# A minibinder against a Eubacteriales phage protein

A tyrosine on a helix of the target, a phage protein from Eubacteriales, marks the site considered here. A leucine and two lysines follow it along the helix, and a strand with nearby histidines runs alongside. The binder has 94 residues.

Target sequence: MSYTFQYAEVLELKKACAEHFPDHVHFHDGCGGQYFSLDEENDALCGFIAGYFAERGLTAEFTGGGTVFTVSKN

Starting binder: KKKEIKKIRKFKKLIIKILKKAAKKGSKEDVEKMAAKVFDIIENNLKEIIEKYSPKMFKDFMSAKEELGKMSAELLIDVVKDFFDNVEEAVKKS

Backbone model:
């Protein structure tokens, strides 16, 4: 099972990204599960996000050429 | 479901307009006041629809009320857009 986000955690991520990047991180929450999307490919932002979650014991897995990611434990 | 989606879209547009207008004034106090108004609009007009299709998401979003009120206008608008898009998707797929 992937990690399930509460809104407060999503807000913290959005806030952290906004401090350094103009790009938006979009949160998707539906019947098929939760995922995030980015406005465009941005290696620096992807690295930031990967580091952000690694610090919190989570793993961000990127797909769609680096514009979509999911988060899992470990 | 079509009538509920129409209502969700109507209030999404209204709320985004309110927040953009507050953001143009540039006052953090004005943005905080308008964020509180946005939560009242959602609760008074959309609670029944959102709880019907996404009760956990509604509860979780409303619990973040204080934190959302402290956000920048740009970030608050982004969060609100995501929320309404998630609600609309939940209605469409239920």
């Amino acid at each position: 099972m992937s990690y399930t986000f509460q809104y407060a955690e999503v807000l913290e991520l959005k806030k952290a990204c906004a401090e350094h990047f103009p790009d938006h991180v979009h949160f998707h929450d539906g019947c098929g599960g939760q995922y995030f999307s980015l406005d465009e490919e941005n290696d620096a932002l992807c690295g930031f996000i990967a580091g952000y979650f690694a610090e919190r014991g989570l793993t961000a897995e990127f797909t769609g050429g680096g514009t979509v990611f999911t988060v899992s434990k470990n | 479901k079509k009538k509920e989606i129409k209502k969700i879209r109507k209030f999404k547009k209204l709320i985004i307009k309110i927040l953009k207008k507050a953001a143009k004034k540039g006052s953090k106090e004005d943005v905080e006041k308008m964020a509180a108004k946005v939560f009242d609009i959602i609760e008074n007009n959309l609670k029944e629809i959102i709880e019907k299709y996404s009760p956990k998401m509604f509860k979780d979003f409303m619990s973040a009320k204080e934190e959302l009120g402290k956000m920048s206008a740009e970030l608050l608008i982004d969060v609100v857009k995501d929320f309404f898009d998630n609600v609309e998707e939940a209605v469409k797929k239920s």

Nothing here is measured: every structure and binding outcome is a computed prediction. Each candidate is compared with the parent sequence, meaning the best design so far.

In the starting model, binder helix 3 meets target Q6 and Y7, and the following loop covers target L11. Binder helix 4 runs past target K14 and K15 and along the stretch from H24 to D29.

## Helix 3, helix 4 and the loop between them

Does the candidate with F61L and D82F enhance binding to the target?

Prediction: No, it greatly reduces binding. In the parent sequence, F61 in helix 3 rests against target Y7, while D82 in helix 4 forms a salt bridge with target K14 and hydrogen bonds with H26 and the F27 backbone. Phenylalanine cannot replace that polar chemistry, but the candidate has no reliable modelled placement, so neither substitution can be singled out.

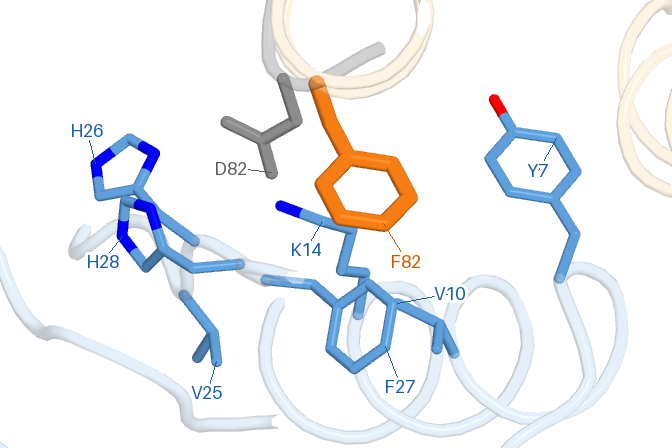
D82F near target K14, H26 and F27, with the old side chain gray, the new one orange and target residues blue. In every panel, a dashed line is a polar contact in that particular model; the text goes by what most predictions agree on, which may be fewer bonds.

If D60S and L75F were made, would binding suffer?

Prediction: No, binding would improve, and both are carried forward. In helix 3, S60 keeps the aspartate's hydrogen bond to the target Y7 backbone and adds one to Q6. In helix 4, F75 touches target K14 and K15 as leucine does, and also reaches L11. Either could help, even though binder E67 now sits near the like-charged target E12.

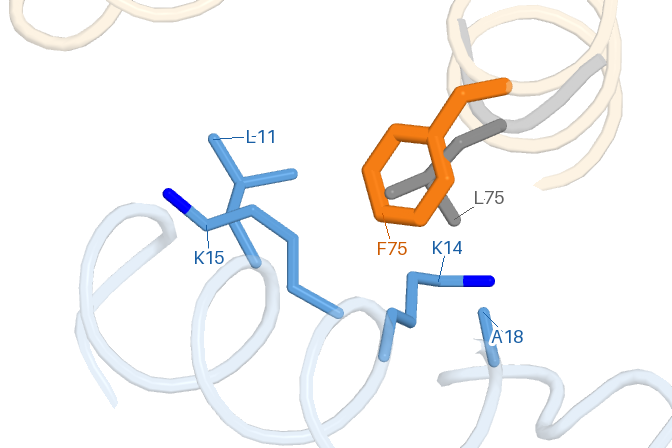
L75F beside target L11, K14, K15 and A18.

Do K70E and F75L cost us anything in binding?

Prediction: No, they gain binding and enter the parent sequence. Loop position 70 has no lasting target contact as either residue, and the restored L75 gives up target L11. Binder E67 moves clear of target E12, but also loses its contacts with L11 and K15. Relief of charge repulsion may contribute, though the contacts do not settle it.

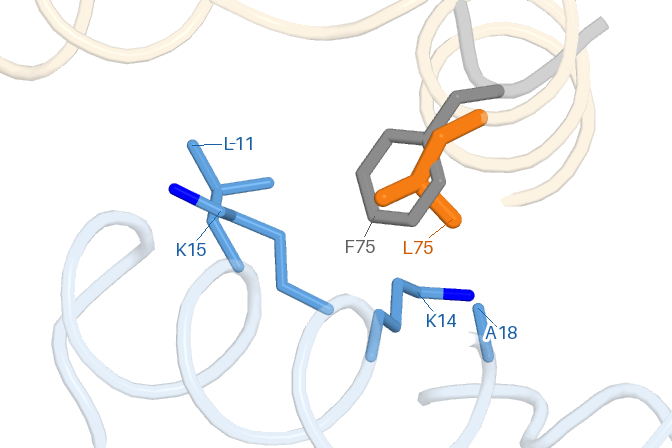
F75L beside target L11, K14, K15 and A18.

Are A22K and K93N substitutions I would regret ordering?

Prediction: No, they improve binding, and both stay. Position 22, in helix 1, remains off the interface. Near the end of helix 4, N93 touches target C31, where the lysine has no stable contact, and binder D78 gains a hydrogen bond to target H26. These modest additions may matter, but the credit cannot be divided.

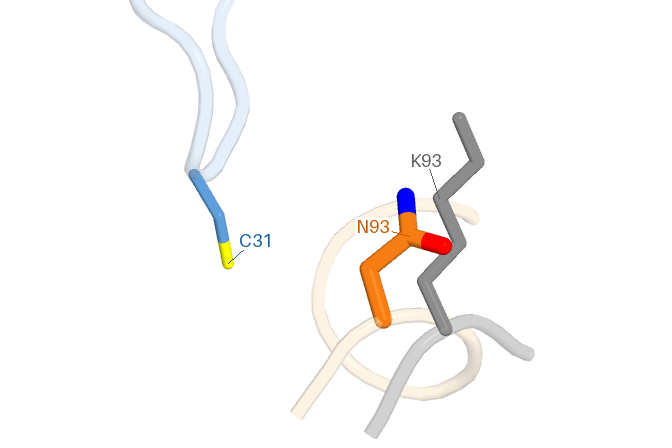
K93N next to target C31.

## The target's helix face and strand edge

Following M57Y and E67Y, how does the candidate compare with the parent sequence?

Prediction: It binds far worse. Y57 in helix 3 meets target Y7 and D29 just as methionine does, and Y67 in the loop leans more firmly on target A8 and L11. However, binder S60, L75 and F83 lose contact with target Q6, A18 and Y7, respectively. The added rings may nudge the binder out of its fit.

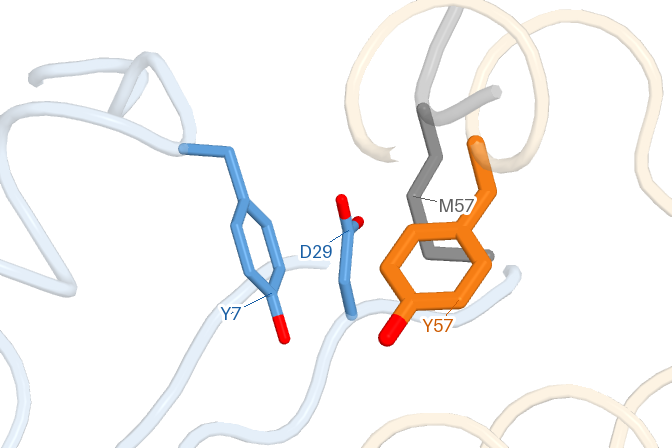
M57Y beside target Y7 and D29.

Where do L75M and D78T belong: stronger binder, weaker binder or no change?

Prediction: Weaker binder. Both sit in helix 4. M75 keeps target K14 but lets go of K15 and A18. T78 still touches target H24, yet lacks the aspartate's salt bridge with K14 and hydrogen bond to H26. Reduced packing and the missing charge are both plausible causes.

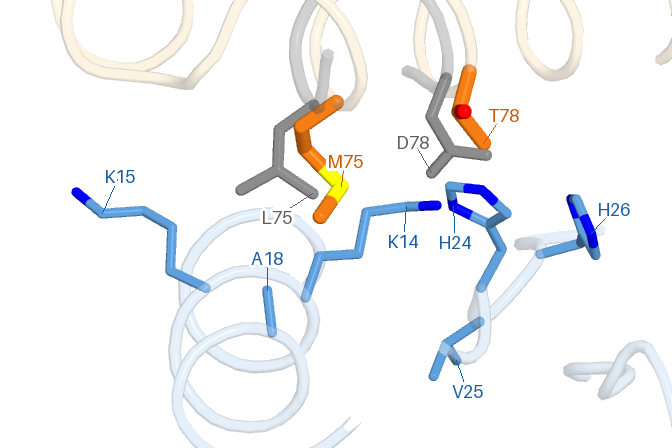
D78T and L75M near target K14, K15, A18, H24 and H26.

Does the candidate with E67P and L68V enhance binding?

Prediction: No, it reduces binding. E67 only grazes target A8 and L11, and P67 grazes L11 alone. V68 keeps the leucine's contact with L11, while binder D78 loses its hydrogen bond to target H26. Proline and valine both restrict the backbone, which may not suit this loop.

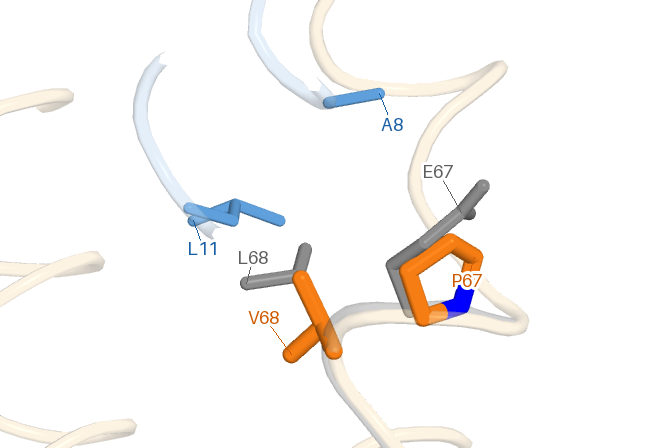
L68V and E67P beside target A8 and L11.

If L75V and N86A were made, would binding suffer?

Prediction: Yes, it would suffer severely. N86 in helix 4 hydrogen bonds to target Y7 and the backbone of F27 and D29, and lies against H28. Alanine has no amide for that job and merely brushes D29. The shorter V75 also loses target K15 and A18, so the damage may come from both positions.

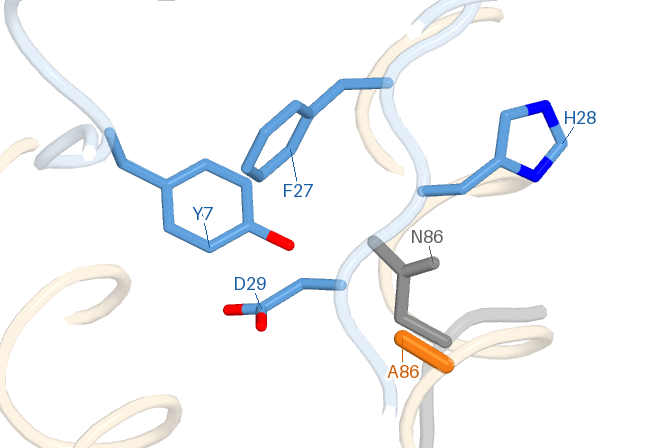
N86A near target Y7, F27, H28 and D29.

Does F83L cost us anything in binding?

Prediction: Yes, a great deal is lost. F83 in helix 4 sits against target Y7, which leucine hardly reaches. Binder N86 also loses its hydrogen bond to Y7, although S60 gains some contact there. This lone substitution suggests that hydrophobicity is not enough: the size and shape of the ring matter.

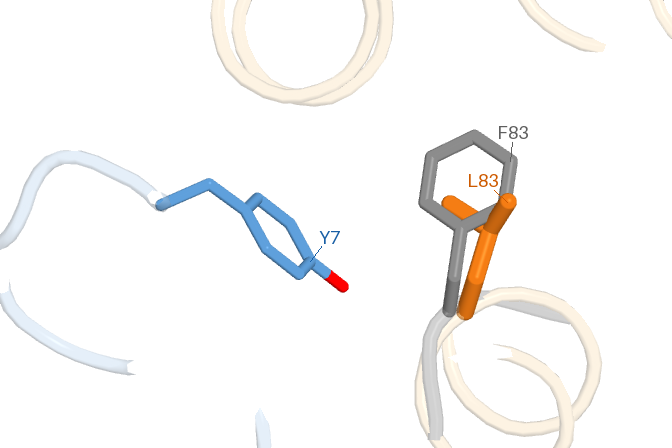
F83L beside target Y7.

Would I regret ordering L75E with V79Y?

Prediction: Probably; binding gets much worse. In helix 4, E75 retains only target K15, and Y79 trades the valine's contact with K14 for Y7 while keeping L11. Binder L68 loses target L11, and D82 loses its hydrogen bond to H26. A charge and a bulky ring seem poor replacements for compact nonpolar side chains here, even with target lysines nearby.

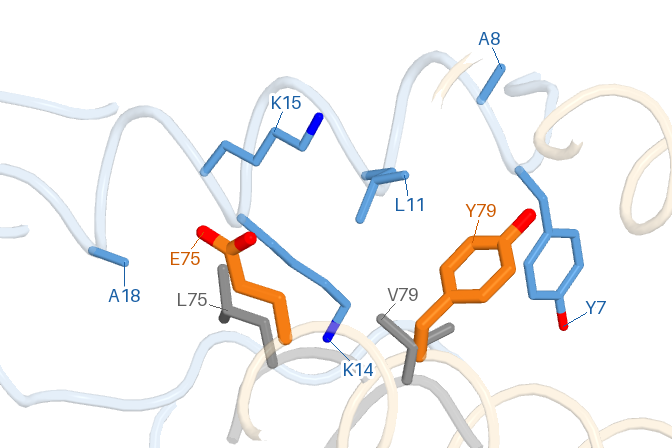
V79Y and L75E along target Y7, L11, K14, K15 and A18.

Following L68V and D78E, how does binding compare with that of the parent sequence?

Prediction: It is worse. V68 still touches target L11. E78 preserves the salt bridge with target K14 and the contact with H24, but drops the hydrogen bond to H26. Its extra length may be unhelpful, although L68V also appears in an earlier weaker candidate and could be responsible.

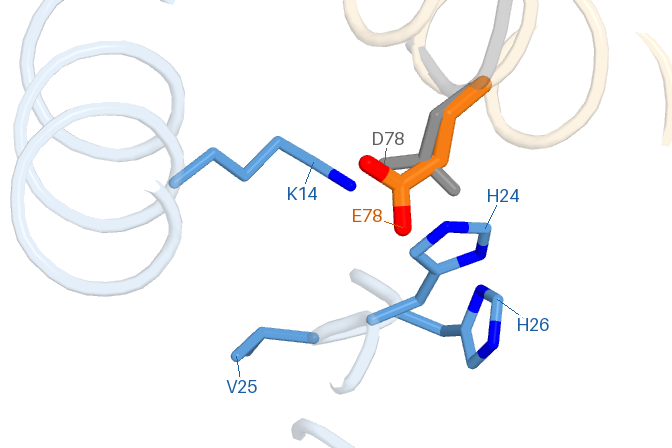
D78E near target K14, H24 and H26.

Which bin suits A64R with L68A: stronger binder, weaker binder or no change?

Prediction: Weaker binder, by a wide margin. A64 in helix 3 nestles against target Y7, whereas arginine meets A8 instead. A68 no longer reaches target L11. Binder E67 gains a salt bridge with target K15, but S60 loses its hydrogen bond to Q6. Crowding at one position and a gap at the other are reasonable explanations.

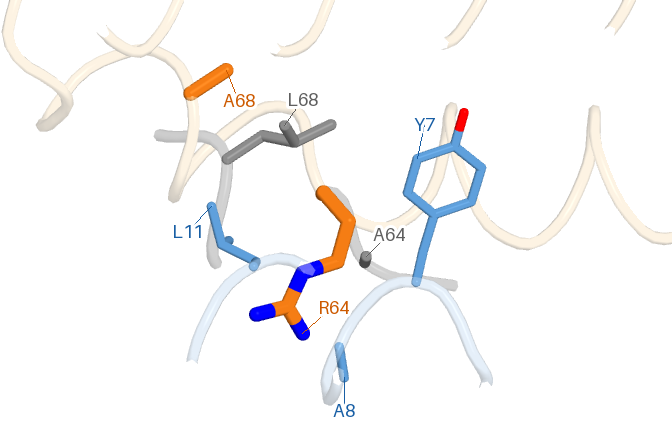
A64R and L68A near target Y7, A8 and L11.

## Side chains along helices 3 and 4

Does K65M enhance binding to the target?

Prediction: Yes, it enhances binding and joins the parent sequence. Neither residue at this helix 3 position holds a target contact, so the effect is presumably indirect. The binder's E70 backbone now hydrogen bonds to target K15, D78 hydrogen bonds to H24, and V79 reaches Y7. In exchange, binder L68 loses target L11, and D82 loses its hydrogen bond to H26.

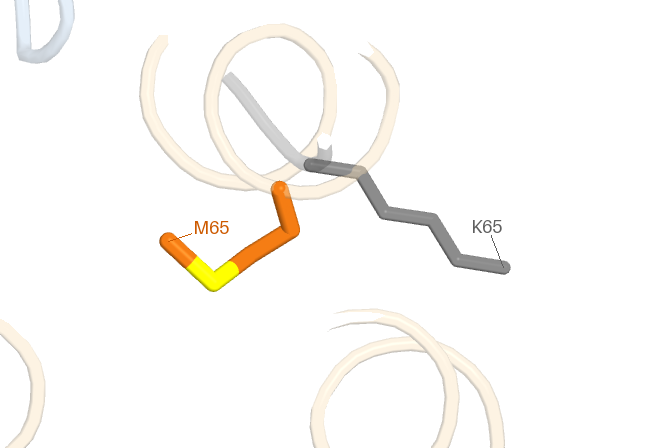
K65M, with no target residue close enough to be drawn.

If F61Y and D78Q were made, would binding suffer?

Prediction: Yes, it would suffer. Y61 stays against target Y7. Q78 turns the salt bridge with target K14 into a hydrogen bond and touches H24 without bonding to it. Binder M57 also loses target Y7 and D29. The missing charge is a likely contributor, but the added hydroxyl cannot be ruled out.

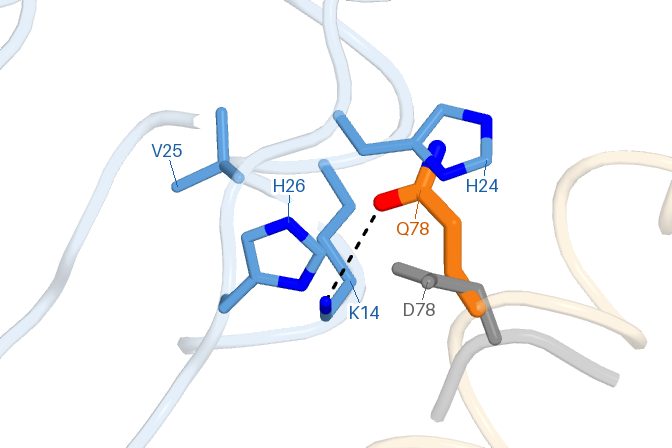
D78Q near target K14 and H24.

Do D78L and V79W cost us anything in binding?

Prediction: Yes, the loss is large. L78 touches target H24 but forms neither the hydrogen bond to it nor the salt bridge with K14. W79 adds target V10 to the valine's partners, while binder M57 and E70 lose their target contacts. More nonpolar surface apparently fails to compensate, and the tryptophan may itself crowd the interface.

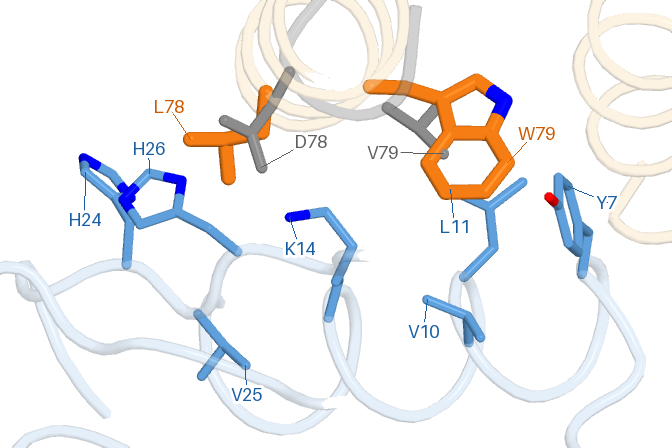
V79W and D78L near target Y7, V10, L11, K14 and H24.

Is D78Y something I would regret ordering?

Prediction: Probably; binding gets far worse. Tyrosine lies against target K14 and H24 and hydrogen bonds to the V25 backbone, but gives up the aspartate's salt bridge and hydrogen bond to H24. Binder S60, A64 and E70 lose contacts too. Made alone, this substitution supports the inference that a small acidic side chain suits position 78.

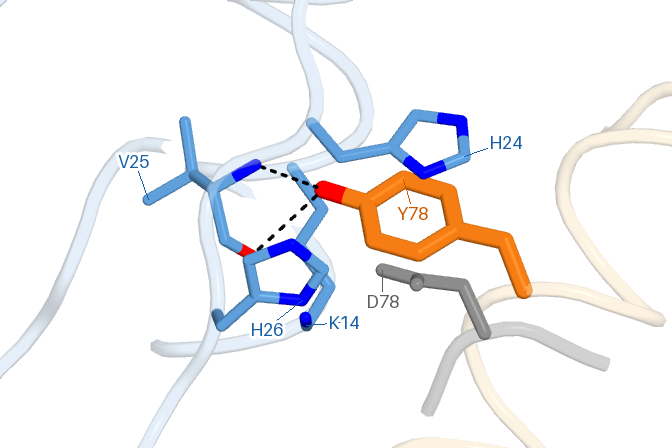
D78Y near target K14, H24 and V25.

Following A64E, how does the candidate compare with the parent sequence?

Prediction: It binds far worse. Glutamate gives up the alanine's contact with target Y7 and lies against A8 and L11, nonpolar residues that offer its charge no partner. Together with the arginine candidate, this suggests that long, charged side chains fit poorly here.

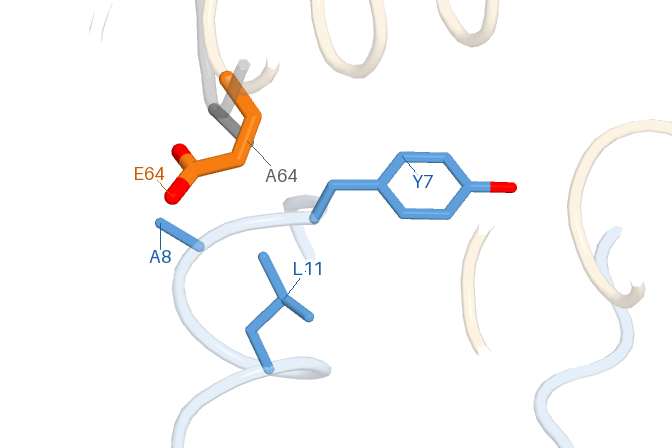
A64E near target Y7, A8 and L11.

Do D82F and F83V make a stronger binder, a weaker binder or no change?

Prediction: A much weaker binder. The pair removes the aspartate that links target K14 to the F27 backbone, along with the ring against target Y7. No dependable placement emerges, so the new contacts are unknown. The same happens with the earlier D82F candidate, which casts suspicion on that substitution without isolating it.

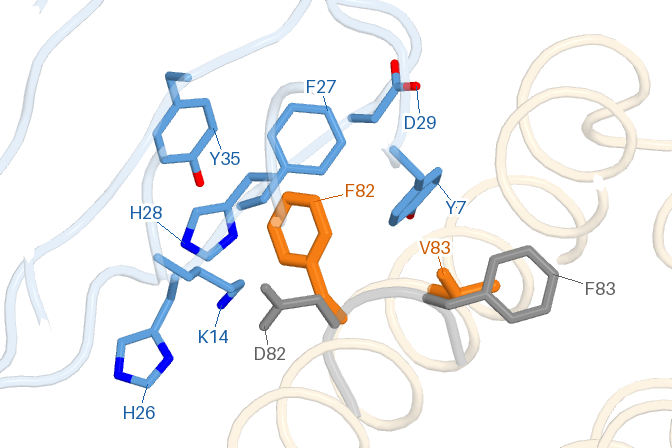
D82F and F83V, laid onto the parent sequence's pose, near target Y7, K14, H26 and F27.

Does the candidate with E74D and V79T enhance binding?

Prediction: No, binding is essentially unaltered, and the parent sequence stays. In helix 4, the shorter D74 loses the glutamate's hydrogen bond to target H24 and only skims that residue, while binder D78 gains contact with it. T79 keeps target Y7 and L11 but loses K14. Threonine's resemblance to valine in shape may explain the tolerance.

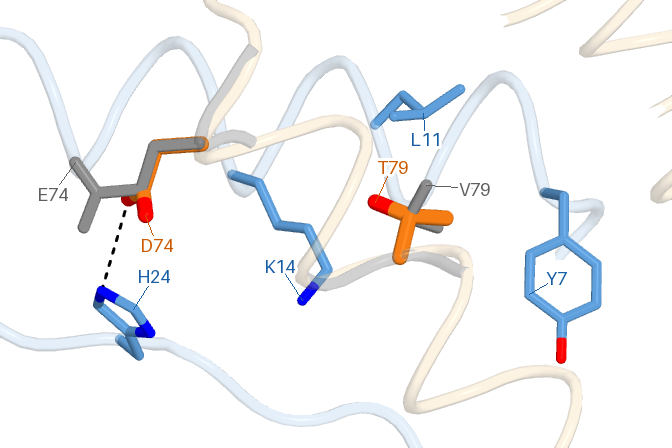
V79T and E74D near target Y7, L11, K14 and H24.

## What this target wants from a binder

The best design carries A22K, D60S, K65M, K70E and K93N. It is predicted to bind far better than the starting binder, with a confidently modelled interface, although N93 no longer shows a steady contact with target C31.

Final binder: KKKEIKKIRKFKKLIIKILKKKAKKGSKEDVEKMAAKVFDIIENNLKEIIEKYSPKMFKSFMSAMEELGEMSAELLIDVVKDFFDNVEEAVKNS

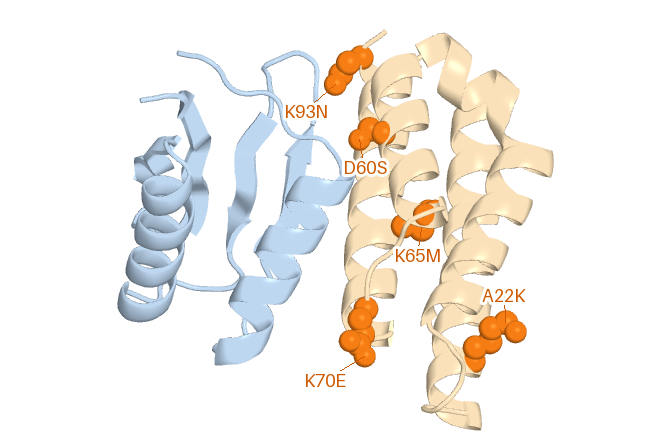
The whole final complex, with the target pale blue, the binder pale orange and side chains that differ from the start as orange spheres.

Around target Y7, the predictions favor a close nonpolar fit from binder M57, F61, A64 and F83, with S60 supplying hydrogen bonds at the edge. Single substitutions support phenylalanine over leucine at 83 and alanine over glutamate at 64.

Along target L11, K14, K15 and A18, they favor moderately sized side chains: binder M71, L75 and a small branched residue at 79, where threonine appears tolerable.

At target K14 and the neighboring strand, they favor polar partners. Binder D78 and D82 pair with the lysine, while D82 and N86 hydrogen bond to the strand's backbone. The evidence for 82 and 86 comes only from paired substitutions.

The predictions argue against removing those acids or the N86 amide, placing large rings at 78 or 79, putting a charge at 64, or shortening L68. They also favor attention to positions just off the interface, such as 65, where methionine improves modelled binding without a steady target contact.